The target is the transcriptional regulator MraZ from Parvibacter caecicola.

Target sequence: MEETQATEPQEERAKEPVNLYGEYPYKVDGKGRVGLPAAFRRVLSKDLLIVPDLKQDCVLVFEKADYDKWCESMFVQRFGGYESNNKMHIDLHRQMRARARAAEVDASGRIMIPGDMRGKCDIDKDVVLVGNGDRFEIWDAKRYQQVAEEADLSIFLV

Starting minibinder sequence: GLSFREQMELILEKALASDSENELVGYLDAANYVAVNGPYDYEVWSETFDKILEKIEEVEAAQ

All structures and binding effects described here were predicted by a model, and none was measured in an experiment.

## Phe49 to Trp

Changing Phe49 to Trp, in the binder's third helix, was predicted to be neutral. The indole lay against the target's Tyr26 and Lys27 just as the phenyl ring had, while the binder's Leu53 shifted from target Lys27 to Asp29. The larger ring found no new partner, which may be why it added nothing. The starting design remained the best so far.

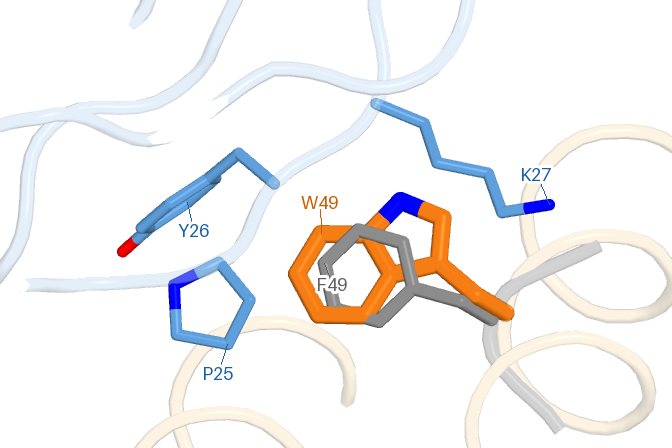
Binder Phe49 to Trp beside target Pro25, Tyr26 and Lys27, with the old side chain in gray, the new one in orange and target residues in blue. In every panel, a dashed line is a polar contact in that particular model; a bond that most other predictions lack is treated as absent in the text.

## Leu53 to Gln

One turn further along that helix, Leu53 to Gln left predicted binding about the same. Leucine had rested against the target's Lys27, whereas glutamine hydrogen-bonded to that residue's backbone and leaned on target Asp29. This looked like an even trade of nonpolar contact for polar contact, and the change was not kept.

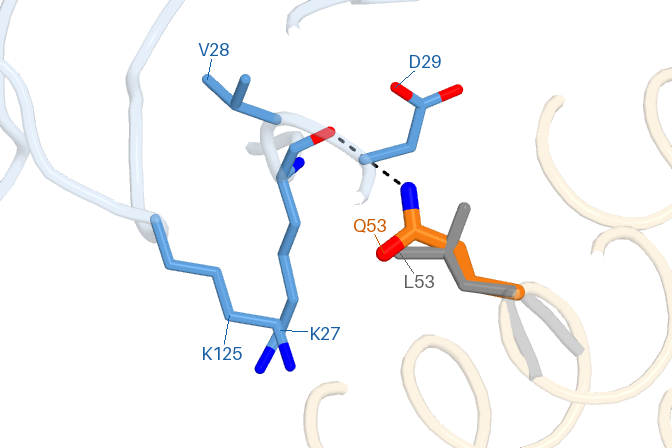
Binder Leu53 to Gln, with target Lys27, Val28, Asp29 and Lys125.

## Phe49 to Tyr

The variant with Phe49 changed to Tyr was predicted to bind better than the starting design. The ring kept its place against the target's Tyr26 and Lys27, and the residue gained a hydrogen bond to the backbone of Lys27. Elsewhere, the binder's Asn22 picked up a hydrogen bond to target Ser108.

Tyrosine probably suited this spot because its hydroxyl could reach a backbone group of the target strand without giving up any aromatic packing. This variant became the best design so far, and Tyr49 was carried forward.

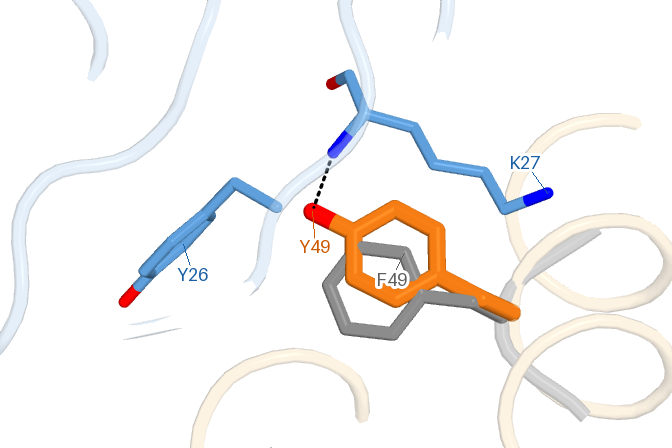
Binder Phe49 to Tyr, next to target Tyr26 and Lys27.

## Asn22 to Asp

In the binder's second helix, Asn22 to Asp gave a variant about as likely to bind, by the model, as the best design so far. Aspartate made a hydrogen bond to Ser108, in a target loop, as asparagine had. Either side chain can accept a bond from a serine hydroxyl, and the added charge found no salt bridge. Asn22 stayed.

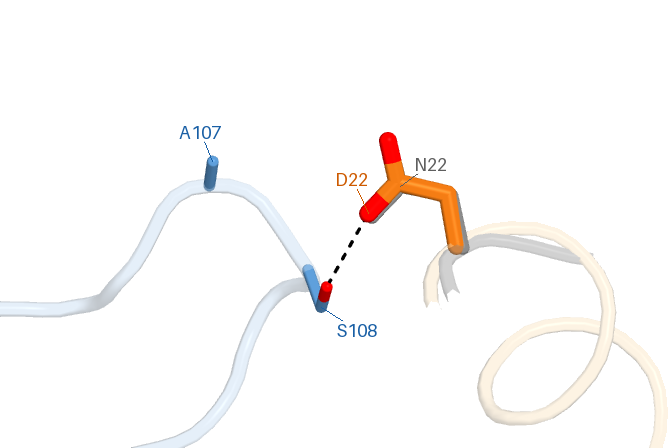
Binder Asn22 to Asp, near target Ala107 and Ser108.

## Glu57 to Leu

Glu57 to Leu, in the binder's third helix, was predicted to impair binding. The glutamate had only grazed the target's Gly30. Leucine settled against target Lys31, and the binder's Glu21 gained packing against target Arg110, so the contacts alone did not explain the loss. One possibility is that a negative charge was useful near the target's Lys31 and Arg33 even without a direct salt bridge. The change was dropped.

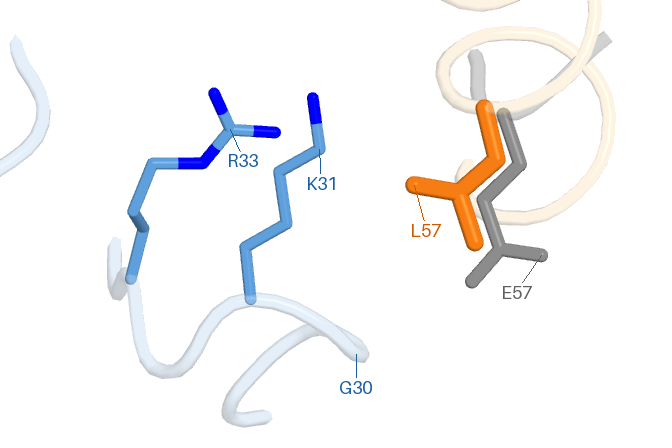
Binder Glu57 to Leu, with target Gly30, Lys31 and Arg33.

## Glu60 to Lys

With Glu60 changed to Lys, near the end of the third helix, the binder was far less likely to bind, by the model. Glu60 had formed salt bridges with the target's Lys31, Arg33 and Arg110. The model could not place the variant on the target with confidence, so there were no new contacts to interpret. Most likely, reversing the charge turned attraction to this basic cluster into repulsion. Glu60 was retained.

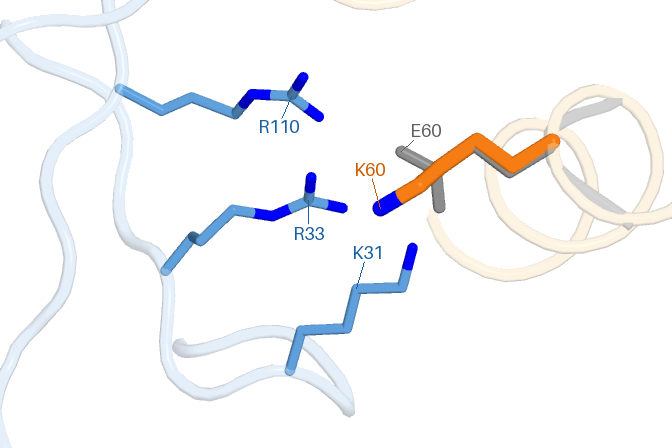
Binder Glu60 to Lys, with the variant laid onto the earlier design's pose beside target Lys31, Arg33 and Arg110.

## Leu53 to Asn

Changing the binder's Leu53 to Asn was predicted to be strongly deleterious. In the best design so far, leucine only brushed the target's Lys27, Asp29 and Lys125, and asparagine held no consistent contact at all. The second helix was affected too: binder Glu21 took over from Asn22 as the hydrogen-bond partner of target Ser108, and binder Val25 lost its packing against target Arg110.

Leucine's light contacts hardly accounted for so large a loss, which may have reflected a shift in how the binder sat. Glutamine had been tolerated here, perhaps because it was long enough to reach the target backbone, although that variant still had Phe49. Leu53 was kept.

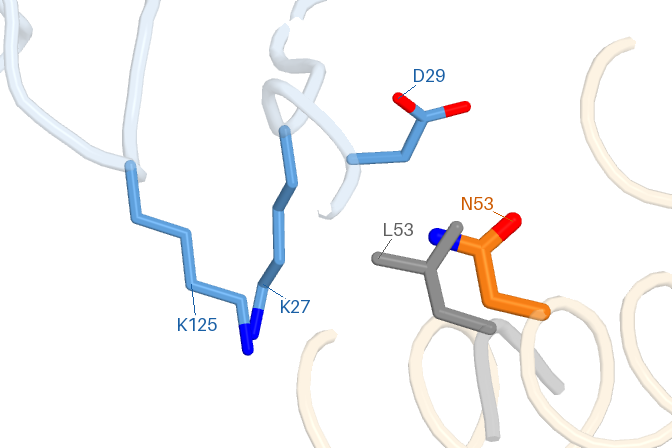
Binder Leu53 to Asn, shown with target Lys27, Asp29 and Lys125.

## Tyr42 to Lys

Tyr42 to Lys, early in the binder's third helix, made no appreciable difference to predicted binding. Tyrosine had hydrogen-bonded to the target's Asp126. Lysine could in principle have paired with that carboxylate, but it formed no lasting contact with the target. The tyrosine's bond therefore seemed to contribute little, and the best design so far was unchanged.

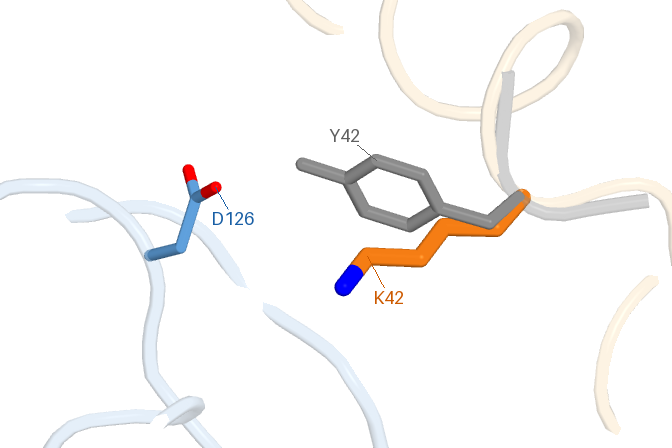
Binder Tyr42 to Lys, beside target Asp126.

## Asn32 to Thr

Changing Asn32 to Thr, in the binder's second helix, was predicted to improve binding greatly. Asparagine had hydrogen-bonded to the backbone of the target's Pro25 and rested against Tyr26. Threonine kept that bond while packing across target Tyr24, Pro25 and Tyr26.

Threonine carries a hydroxyl and a methyl group on one short branch. That combination probably let it satisfy the strand's backbone while offering a nonpolar surface to the surrounding rings. The variant, with both Thr32 and Tyr49, became the best design so far.

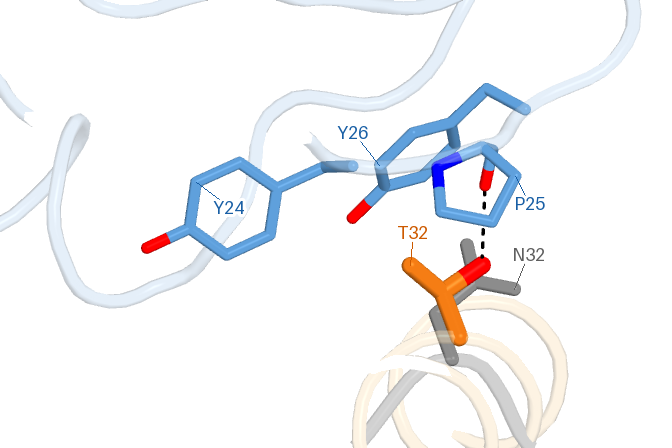
Binder Asn32 to Thr, with target Tyr24, Pro25 and Tyr26.

## Tyr49 to Glu

The variant with Tyr49 changed to Glu was predicted to bind much more weakly than the best design so far. Glutamate still lay against the target's Lys27, but it lost both the packing with Tyr26 and the hydrogen bond to the Lys27 backbone. Binder Leu53 gained contact with that lysine, while binder Asn22 lost its bond to target Ser108. A negative charge beside a lysine was apparently no substitute for the ring and its hydroxyl, and Tyr49 stayed.

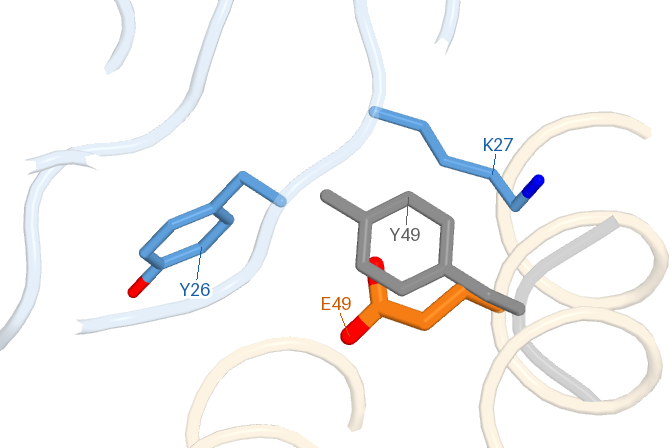
Binder Tyr49 to Glu, next to target Tyr26 and Lys27.

## Val36 to Phe

Val36 to Phe, late in the binder's second helix, was predicted to impair binding severely. Valine had sat against the target's Tyr24. Phenylalanine kept that contact and spread onto target Gly22 and Glu23, while binder Tyr42 lost its packing against target Asp126. The wider footprint gave no obvious reason for the loss, though the bulky ring may have kept the helix from seating closely. The change was not carried forward.

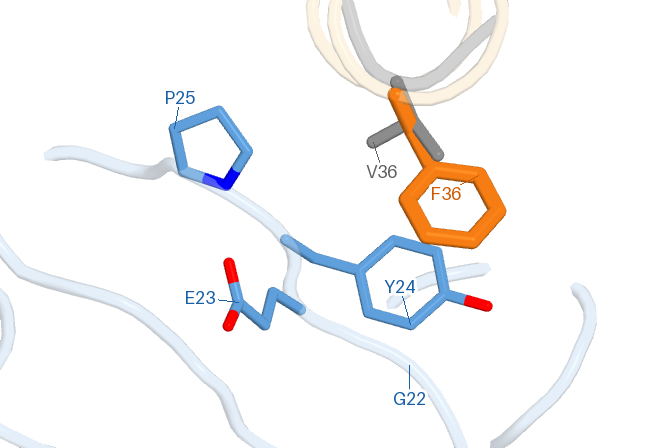
Binder Val36 to Phe, alongside target Gly22, Glu23, Tyr24 and Pro25.

## Thr32 to Lys

By the model, changing Thr32 to Lys made the binder much less likely to bind. Threonine had fitted against the target's Tyr24, Pro25 and Tyr26 and bonded to the Pro25 backbone, whereas the lysine variant had no reliably predicted position on the target. A long, charged side chain was presumably hard to accommodate where the shorter, neutral asparagine and threonine had fitted. Thr32 was retained.

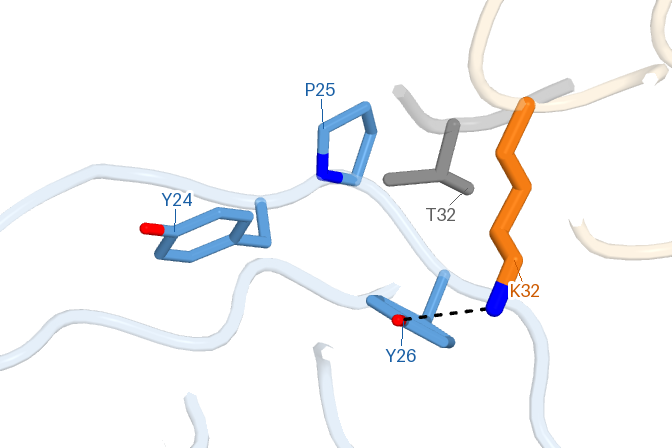
Binder Thr32 to Lys, shown with target Tyr24, Pro25 and Tyr26.

## Glu60 to Leu

Changing the binder's Glu60 to Leu was predicted to be highly deleterious. The salt bridges to the target's Lys31, Arg33 and Arg110 gave way to a glancing contact with Lys31. Binder Asn22 also lost its bond to target Ser108, and binder Tyr42 its packing against target Asp126. Since a neutral residue fared badly here, as lysine had, the negative charge itself seemed to be needed. Glu60 stayed in place.

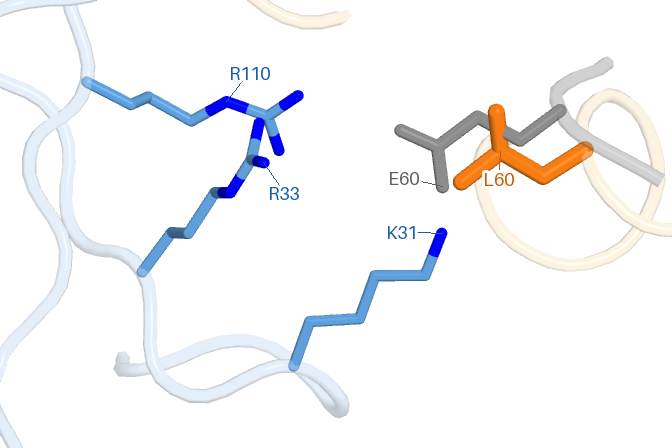
Binder Glu60 to Leu, near target Lys31, Arg33 and Arg110.

## Tyr49 to Trp

With Tyr49 changed to Trp, the binder was predicted to bind far worse. Tryptophan still covered the target's Tyr26 and Lys27 but made no hydrogen bond to the Lys27 backbone. Binder Leu53 replaced Asp50 in packing against that lysine, and binder Asn22 touched target Ser108 without bonding to it.

Tryptophan had been neutral when it replaced phenylalanine, which had no such backbone bond to lose. Together, the results suggested that the tyrosine hydroxyl mattered more than ring size. Tyr49 was kept.

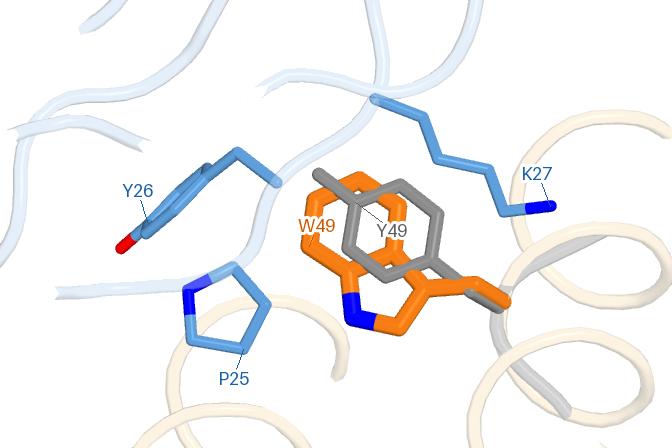
Binder Tyr49 to Trp, with target Pro25, Tyr26 and Lys27.

## Leu53 to Trp

Leu53 to Trp gave a variant predicted to bind much more weakly. Leucine had lightly touched the target's Lys27, Asp29 and Lys125, but tryptophan lay against a different patch, Ser108 and Arg110. Target Arg110 lost its salt bridge with binder Glu21 and its packing with Val25, and target Ser108 bonded to Glu21 instead of Asn22. Binder Glu57 gained a salt bridge to target Arg33 but also came close to the like charge of target Asp29.

The indole appeared to make room for itself by rearranging the interface at the expense of the second helix. The change was discarded.

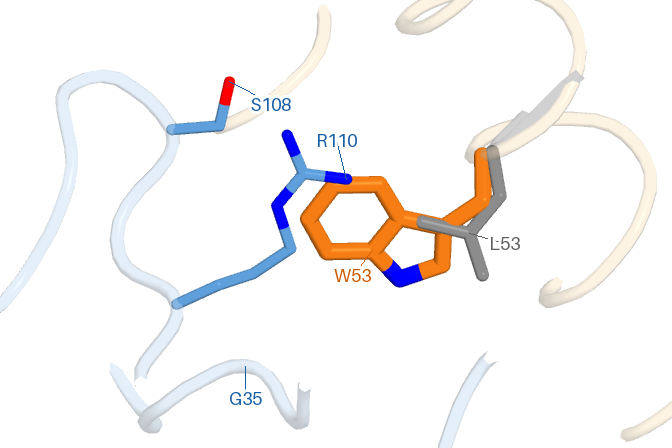
Binder Leu53 to Trp, with the old binder laid onto the new pose beside target Gly35, Ser108 and Arg110.

## Glu21 to Asp

Near the start of the binder's second helix, Glu21 to Asp was predicted to be neutral. The shorter side chain still formed a salt bridge with the target's Arg110, and the only loss elsewhere was the packing of binder Tyr42 against target Asp126. Arginine is long and flexible, which may have let it meet either carboxylate. The best design so far kept Glu21.

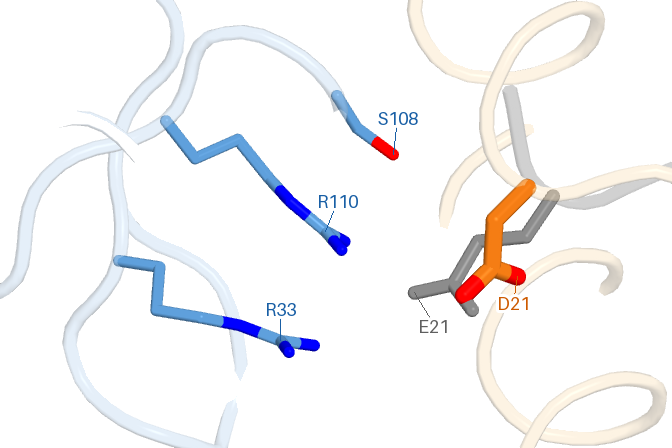
Binder Glu21 to Asp, with target Arg33, Ser108 and Arg110.

## Glu21 to Leu

At the same position, Glu21 to Leu was predicted to impair binding. Leucine could not form the salt bridge with the target's Arg110 and only skimmed Ser108, which also lost its hydrogen bond to binder Asn22. Set beside the aspartate result, this suggested that charge mattered more here than side-chain length. The change was not adopted.

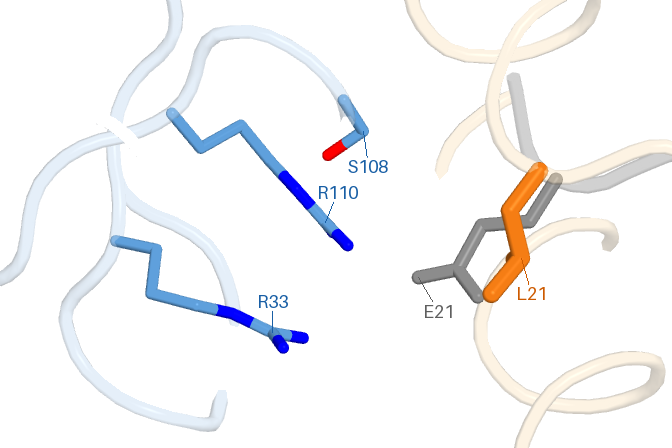
Binder Glu21 to Leu, beside target Arg33, Ser108 and Arg110.

## Val25 to Leu

Changing Val25 to Leu, one turn along the second helix, made the binder far less likely to bind, by the model. Leucine lay against the target's Ser108 and Arg110, as valine had, but binder Asn22 lost its hydrogen bond to Ser108 and binder Tyr42 its packing against target Asp126. These modest differences did not fully explain so large a drop. The longer side chain may have nudged the helix away from the target, and Val25 was retained.

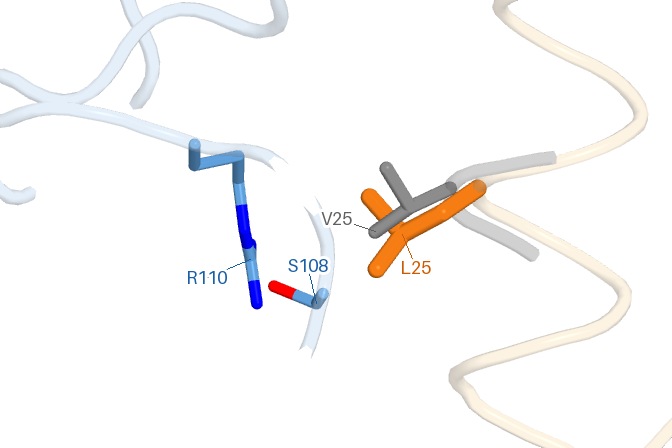
Binder Val25 to Leu, next to target Ser108 and Arg110.

## The final design

The best design overall carried Phe49 to Tyr and Asn32 to Thr. It was predicted to bind far better than the starting design, and its interface was modelled with confidence.

Final sequence: GLSFREQMELILEKALASDSENELVGYLDAATYVAVNGPYDYEVWSETYDKILEKIEEVEAAQ

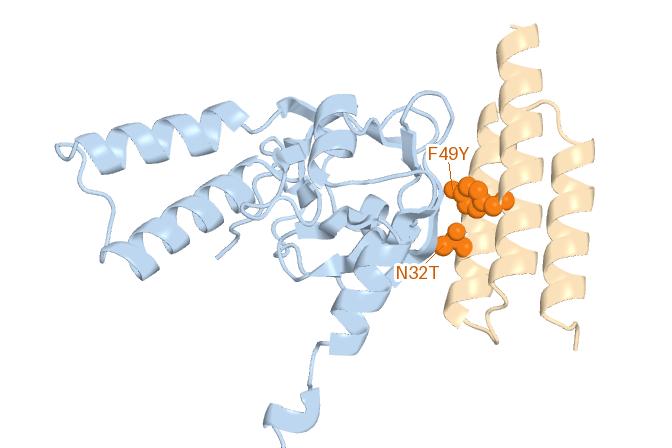
The whole final complex, with the target in pale blue, the binder in pale orange and the changed side chains, Thr32 and Tyr49, as orange spheres.

## What this target wants from a binder

Along the target strand from Tyr24 to Lys27, the predictions favored residues that combined packing with a hydrogen bond to the backbone: a compact threonine at binder position 32 and a tyrosine at 49. Around the target's basic cluster of Lys31, Arg33 and Arg110, they favored acidic binder residues, above all Glu60, along with Glu or Asp at 21 and, less directly, Glu57.

Valine was preferred to the larger residues tried at binder positions 25 and 36, and a medium-sized leucine suited 53, where glutamine was also tolerated in the starting design. Binder positions 22 and 42 accepted Asp and Lys, respectively. The binder's Asp29, Tyr40, Trp45, Ser46 and Asp50 also contacted the target strand, with Asp29 forming a salt bridge to target Arg41 and Asp50 to target Lys27 and Lys125, but none was varied, so their importance went untested.

The predictions argued against leucine in place of the acids facing the basic cluster, lysine at 32 or 60, glutamate or tryptophan in place of Tyr49, asparagine at 53, and extra bulk at 25, 36 or 53. They favored small changes that kept the existing fit and added a backbone hydrogen bond or closer packing along the strand.